# Antibody mutations against a heavy-metal-associated domain

The target is a bacterial heavy-metal-associated domain-containing protein.

Target sequence: MSKVFLQVEGMSCGSCVKHVTKALNEVPGVDDVAVDLDAGRATVEGSADASALTEALKDAGYPATVDDSVRPA

Starting Fv, with heavy (HC) and light (LC) chains each numbered sequentially: VH: EVQLQQSGAELVKPGASVKISCKASGYTFTSYYMNWVKQSRGKSLEWIGYIAIELDSTNYNQRFKGKATLTVDKSSSTAYIQLNSLTSEDSAVYYCARGHVEYPRPMDYWGQGTSVTVSS VL: DIVMTQTTSSLSASLGDRVTISCRASQDIHKDLNWYQQKPDGTVKLLLYYTSNLHSGVPSRFSGSGSGTDYSLTISNLEPEDIATYYCQQVDYPPLTFGGGTKLEIK

A model of the two together, with the target as the first chain:
Amino acid sequence: MSKVFLQVEGMSCGSCVKHVTKALNEVPGVDDVAVDLDAGRATVEGSADASALTEALKDAGYPATVDDSVRPA
Amino acid sequence: EVQLQQSGAELVKPGASVKISCKASGYTFTSYYMNWVKQSRGKSLEWIGYIAIELDSTNYNQRFKGKATLTVDKSSSTAYIQLNSLTSEDSAVYYCARGHVEYPRPMDYWGQGTSVTVSS
Amino acid sequence: DIVMTQTTSSLSASLGDRVTISCRASQDIHKDLNWYQQKPDGTVKLLLYYTSNLHSGVPSRFSGSGSGTDYSLTISNLEPEDIATYYCQQVDYPPLTFGGGTKLEIK
């Protein structure tokens, strides 16, 4: 079980949270998604590759980058 | 003073490619998205896609994947659309339009449009 | 794809009239709807964003409303420069689809 931290561009409202959460949950291997709207951040738990997560968000209209500054022990 | 100046009209043969430019001025180019929109004669506007310039991230309408390629040259503040394998159905006016990063990403300034005519 | 329907393709109205242009989405778009004006010469301008917010420099006689699937643009006190085609666009989810347009004529 790993965590991926994503900085998500363009999240400004509650409907954005729904779309981001849905897009991430549809990626195979995702177990849990938490979205922090104020921080513009999503946290994803599971086995999904970071590139699959960013591609899903890109396709949903939410360009994102992986935040490598946070690593689980 | 935001301006988007597009390149001139194109008359091309089927099977060819064309590259349309959109030169931006009056604002910080990388702080916005650039959208492209197609309008066939007498028809509605059709969203082709955008490029999120700072992140170099594209989003294409599925109908235009393989047909259109969106690029930018940050040093010249110019966005481009390349259209490949042209057919008569690609004859249209093509617009660039600046989009905001934050939703609802309005396209607040538009280029003048570039007419592409594909003749057999 | 989210389908945007403007059932009225053409409207005719007199100067000073109040007109309303309708736009319906095939699903809830959470007010993520923008309105554009295209003049006969092809010039396109943003009028409204997020259903009801006026873009800078747009006259207050333009207003917007709606929620869910049903949205509208209202033009009060119609003026000659309002001759144009009006498009709605949903920006809730890609592809960012436009309505079919409503052409407004003064007469």
């Amino acid at each position: 079980m790993s965590k991926v931290f994503l900085q998500v561009e363009g999240m400004s409202c509650g409907s954005c949270v729904k779309h981001v959460t849905k897009a991430l949950n549809e990626v195979p291997g995702v177990d849990d998604v938490a979205v922090d709207l104020d921080a513009g951040r999503a946290t994803v738990e599971g086995s999904a590759d970071a590139s699959a997560l960013t591609e899903a968000l890109k396709d949903a209209g939410y360009p994102a980058t992986v935040d490598d500054s946070v690593r689980p022990a | 003073e935001v301006q988007l100046q597009q390149s001139g009209a194109e008359l091309v043969k089927p099977g060819a490619s064309v590259k349309i430019s959109c030169k931006a001025s009056g604002y910080t180019f990388t702080s916005y998205y650039m959208n492209w929109v197609k309008q066939s004669r007498g028809k509605s506007l059709e969203w082709i896609g955008y490029i999120a310039i700072e992140l170099d991230s594209t989003n294409y309408n599925q109908r235009f994947k393989g047909k259109a390629t969106l690029t930018v040259d940050k040093s010249s503040s110019t966005a481009y659309i390349q259209l490949n394998s042209l057919t008569s159905e690609d004859s249209a006016v093509y617009y660039c339009a600046r989009g905001h990063v934050e939703y609802p990403r309005p396209m607040d300034y538009w280029g003048q449009g570039t007419s592409v005519t594909v003749s057999s | 794809d989210i389908v945007m329907t403007q059932t009225t393709s053409s409207l005719s109205a007199s100067l000073g009239d109040r007109v309303t242009i309708s736009c319906r989405a095939s699903q809830d778009i959470h007010k993520d709807l923008n309105w554009y004006q295209q003049k006969p010469d092809g010039t396109v301008k943003l009028l409204l964003y997020y259903t009801s917010n006026l873009h800078s420099g747009v006259p207050s006689r333009f207003s917007g409303s709606g929620s869910g699937t049903d949205y509208s643009l209202t033009i009060s006190n119609l003026e000659p420069e309002d001759i144009a085609t009006y498009y709605c666009q949903q920006v809730d989810y890609p592809p960012l689809t436009f309505g079919g347009g409503t052409k407004l004529e003064i007469k």

All structures and binding outcomes here are predictions from modeling, not measurements.

## HC A52T and LC Y93G

Does this candidate outperform its parent, the starting design?

Prediction: No, it underperforms. In the parent, HC A52 grazes target E9 and P63, while LC Y93 rests against target H19 and A60. The candidate cannot be placed reliably on the target. Losing the aromatic ring or crowding HC position 52 could be responsible.

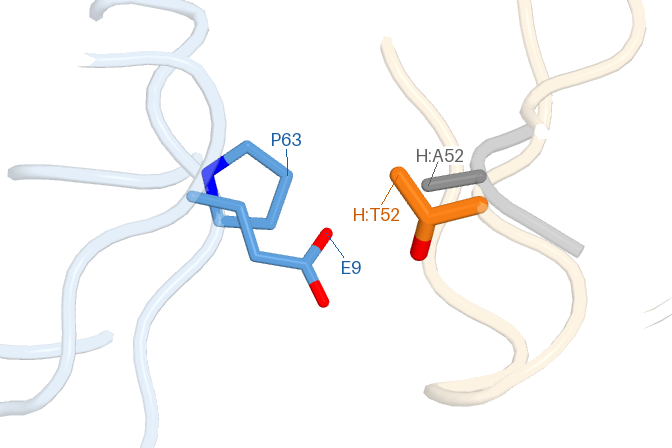
HC A52T near target E9 and P63, with the old side chain gray, the new one orange and target residues blue. Dashes in these pictures mark polar contacts in a single prediction; the text follows the consensus of the predictions, so the two can differ.

## HC E102T

Is HC E102T neutral for binding?

Prediction: No, it is detrimental in this parent. HC E102, in CDR-H3, only brushes target G10, M11 and S12. Threonine shortens the side chain and removes its charge, and no dependable complex emerges. Such faint contacts do not explain the loss.

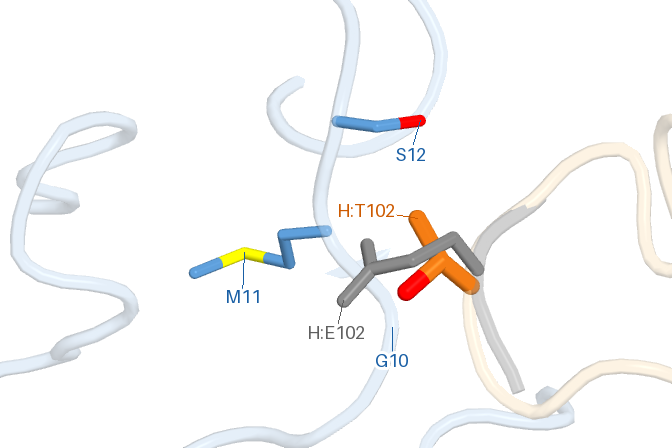
HC E102T beside target G10, M11 and S12.

## HC R105G and LC P94K

How does this pair compare with the parent in affinity?

Prediction: It falls short. HC R105 hydrogen-bonds to the backbone of target G61, and LC P94 lies against target A60. The candidate's placement is uncertain. Glycine cannot supply a side-chain bond, and lysine replaces a compact, rigid ring, so either may hurt.

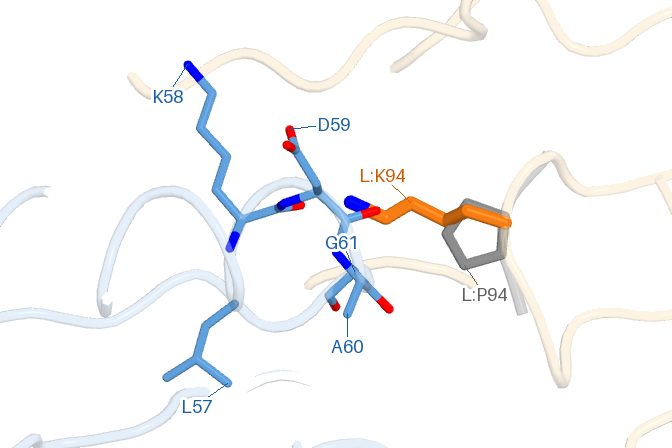
LC P94K, overlaid on the parent's pose, near target K58, D59, A60 and G61.

## HC Y103L and LC D92L

Is there any binding penalty from these two leucines?

Prediction: Yes, there is a penalty. HC Y103 nestles against target C16 and Y62, its backbone bonding to target S12. LC D92 hydrogen-bonds to target H19 through both side chain and backbone. No convincing pose results, perhaps because leucine offers neither an aromatic face nor a polar tip.

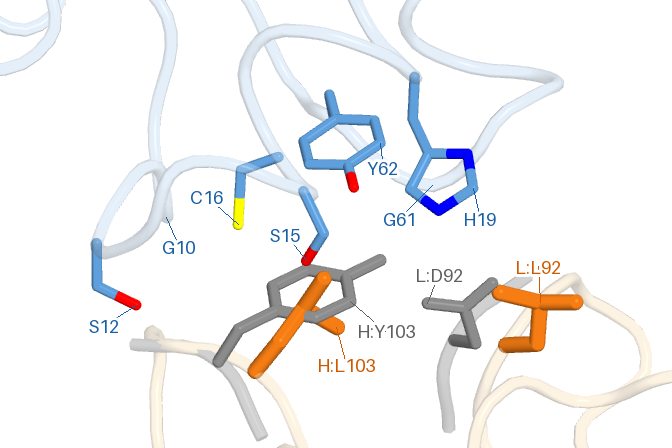
HC Y103L and LC D92L with target S12, C16, H19 and Y62.

## HC Y103G and LC D32N

Is it fair to say this candidate beats the parent?

Prediction: No, it does worse. Glycine removes the ring that meets target C16 and Y62, while asparagine neutralizes an aspartate bonded to target S15. The missing ring seems the likelier cause, but the mutations come together and the new geometry is unresolved.

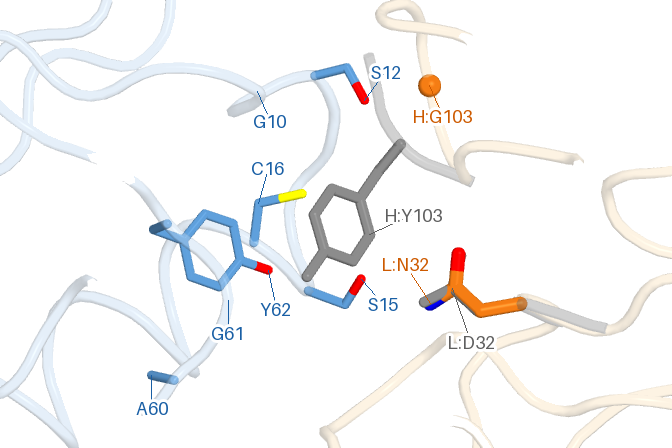
HC Y103G and LC D32N, overlaid on the parent's pose, near target S15, C16 and Y62.

## HC E102D and LC D92Y

Do these mutations leave binding unchanged?

Prediction: No, they weaken it. HC E102D keeps its charge but shortens its reach near target G10 to S12. LC D92Y puts a large ring where a small carboxylate bonds to target H19. That may disrupt the pairing, though there is no trustworthy pose to check.

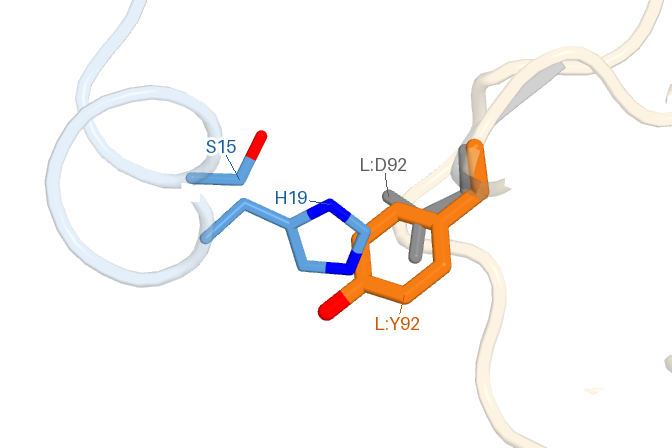
LC D92Y beside target S15 and H19.

## HC Y50D and HC Y103L

How does affinity compare when both tyrosines are replaced?

Prediction: It falls below the parent's. HC Y50 hydrogen-bonds to the backbone of target G61, and HC Y103 covers target C16 and Y62. The candidate finds no settled position. Aspartate is short and a poor donor for a backbone carbonyl, which may compound the loss of aromatic packing.

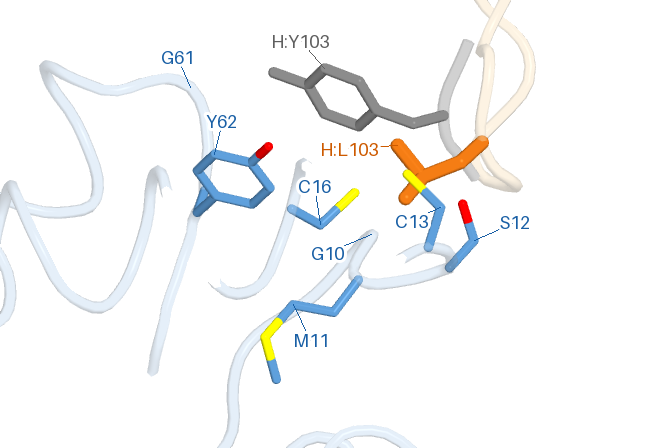
HC Y103L, overlaid on the parent's pose, near target S12, C16, G61 and Y62.

## HC L55I and LC D32T

Does this pair cost any binding?

Prediction: No appreciable cost, and no bonus either, so the parent stays. HC I55 keeps leucine's contact with target P63 but loses target E9, as does the packing of HC Y33. LC T32 merely skims target S15 instead of bonding to it. These contacts appear dispensable here.

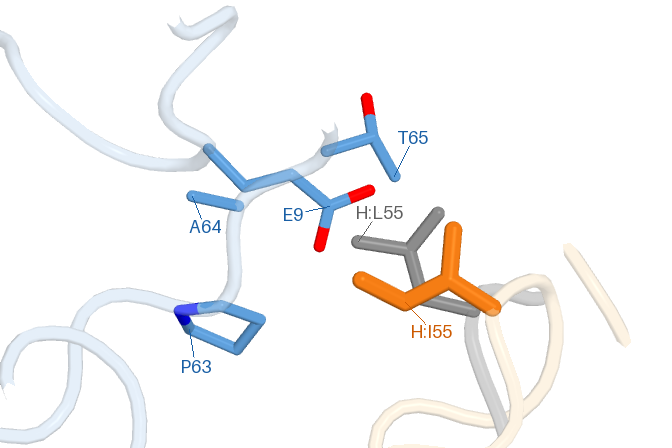
HC L55I near target E9, P63, A64 and T65.

## LC D92Y and LC Y93W

Does enlarging these neighboring residues improve on the parent?

Prediction: No, the candidate underperforms. In the parent, both CDR-L3 residues engage target H19, and LC Y93 also meets target A60. Extra bulk or the missing carboxylate could spoil that fit, but the new arrangement is too uncertain to tell.

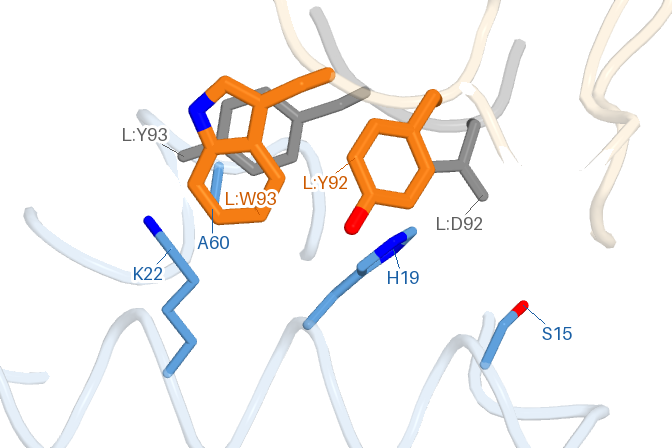
LC D92Y and Y93W near target S15, H19, K22 and A60.

## HC V101F

Is HC V101F a neutral change for binding?

Prediction: No, it is harmful. HC V101 sits against target E9, and with phenylalanine the complex cannot be modeled confidently. A plausible inference is that this spot accommodates a small branched side chain but lacks room for a ring.

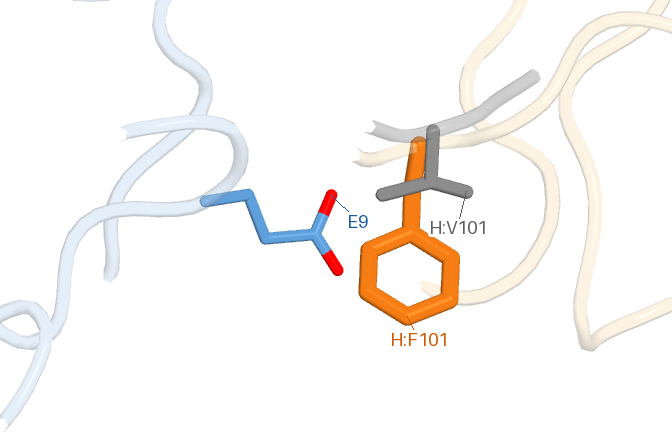
HC V101F beside target E9.

## LC D32H

Where does LC D32H stand against the parent in affinity?

Prediction: It comes out ahead and becomes the new parent. Aspartate's hydrogen bond to target S15 gives way to glancing contacts with target C13 and S15. HC E102 now settles against target G10, while LC D92 loses its backbone bond to target H19. Removing negative charge may help, but the contacts do not clearly explain the gain.

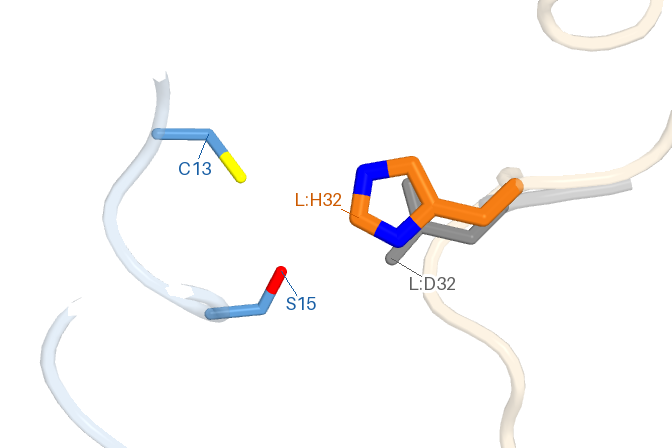
LC D32H near target C13 and S15.

## LC H30D

Any binding penalty from LC H30D?

Prediction: None to speak of, and no bonus, so it is not kept. Histidine leans on target S15, whereas the smaller aspartate hardly reaches it. LC D92 regains its backbone bond to target H19, possibly offsetting the looser contact.

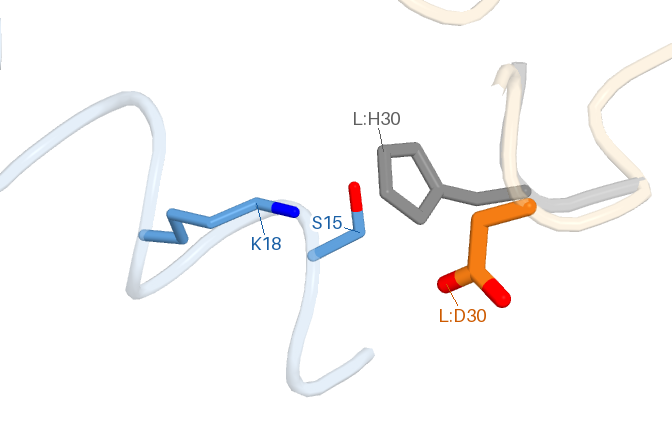
LC H30D near target S15 and K18.

## HC E102T and LC L96Y

Does this candidate outperform the parent carrying LC H32?

Prediction: Yes, and both mutations carry forward. HC T102 touches target G10 more lightly than glutamate does. LC Y96 just reaches target G61, where leucine has no steady contact, and LC D92 recovers its backbone bond to target H19. Since HC E102T alone hurts the starting design, the benefit may come from the tyrosine or from threonine's changed surroundings.

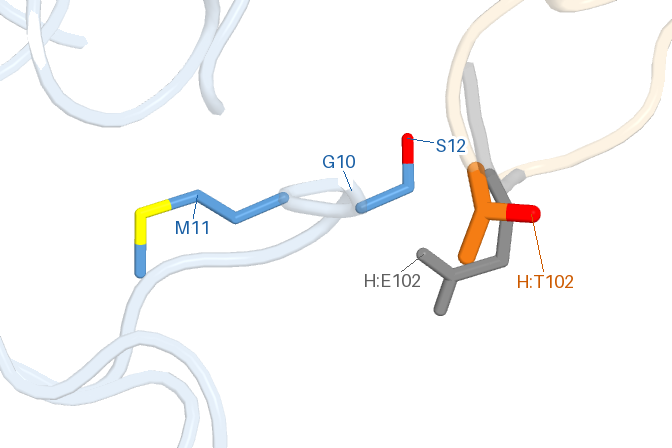
HC E102T alongside target G10, M11 and S12.

## LC H30D and LC H32N

Is this CDR-L1 pair neutral for binding?

Prediction: No, it is beneficial, and the candidate becomes the parent. LC D30 maintains packing against target S15, while LC N32 brushes that serine and no longer reaches target C13. LC D92 adds a hydrogen bond to target S15, and HC A52 closes against target P63. LC H30D alone is about neutral in an earlier parent, so the smaller polar residues may work together to reseat the interface.

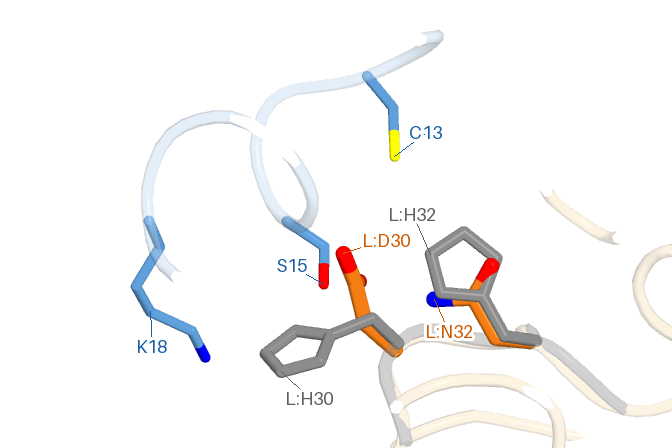
LC H30D and H32N near target C13, S15 and K18.

## HC Y33W

How does HC Y33W compare with the parent in affinity?

Prediction: It falls far short and is not kept. Tryptophan preserves tyrosine's hydrogen bond and packing with target E9 and adds contact with target P63. Elsewhere, HC Y103 gains a bond to target Y62, and HC R105 one to the backbone of target G10. However, HC Y103 loses its bonds to the backbones of target G10 and G61, and LC D30 stops packing against target S15. The larger ring may push the interface into a poorer arrangement.

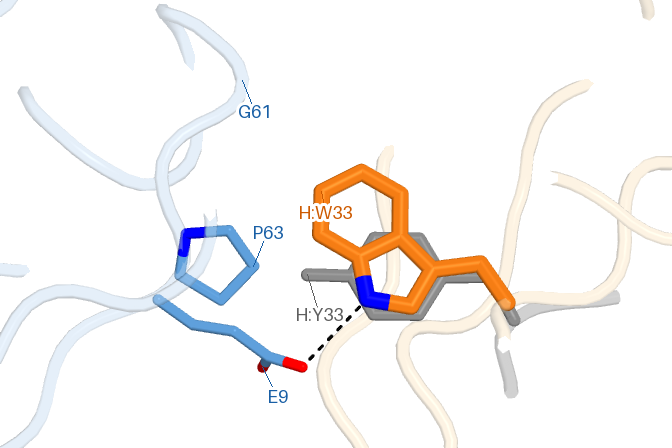
HC Y33W near target E9, G61 and P63.

## The design with HC E102T and LC H30D, D32N and L96Y

The best design overall carries these four mutations and is predicted to bind far better than the start.

Its sequence: VH: EVQLQQSGAELVKPGASVKISCKASGYTFTSYYMNWVKQSRGKSLEWIGYIAIELDSTNYNQRFKGKATLTVDKSSSTAYIQLNSLTSEDSAVYYCARGHVTYPRPMDYWGQGTSVTVSS VL: DIVMTQTTSSLSASLGDRVTISCRASQDIDKNLNWYQQKPDGTVKLLLYYTSNLHSGVPSRFSGSGSGTDYSLTISNLEPEDIATYYCQQVDYPPYTFGGGTKLEIK

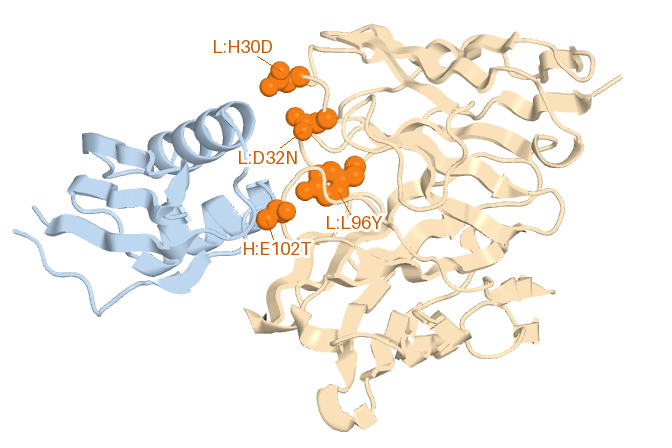
The final complex, with the target pale blue, the binder pale orange and side chains that differ from the start as orange spheres.

## What this target wants from a binder

The predictions favor hydrogen bonds to the target's exposed loop backbone, supported by close packing. Tyrosine at HC 103 covers target C16 and Y62 and bonds to target G10, S12 and G61. HC Y50 and R105 also bond to the backbone of target G61, and HC N59 to that of target K58. Around target E9 and P63, the preferred set is tyrosine at HC 33, compact residues at HC 52 and 101, and an aliphatic side chain at HC 55.

On the light chain, the models favor aspartate at LC 92 for target S15 and H19, with LC Y93 and P94 against target A60. Small polar residues at LC 30 and 32, the latter uncharged, do well together, as does LC Y96 with HC T102.

The predictions argue against larger side chains at HC 33 and 101. They also disfavor stripping HC Y50, HC Y103, HC R105 or LC Y93, or replacing LC D92 or P94, although that evidence comes only from paired mutations.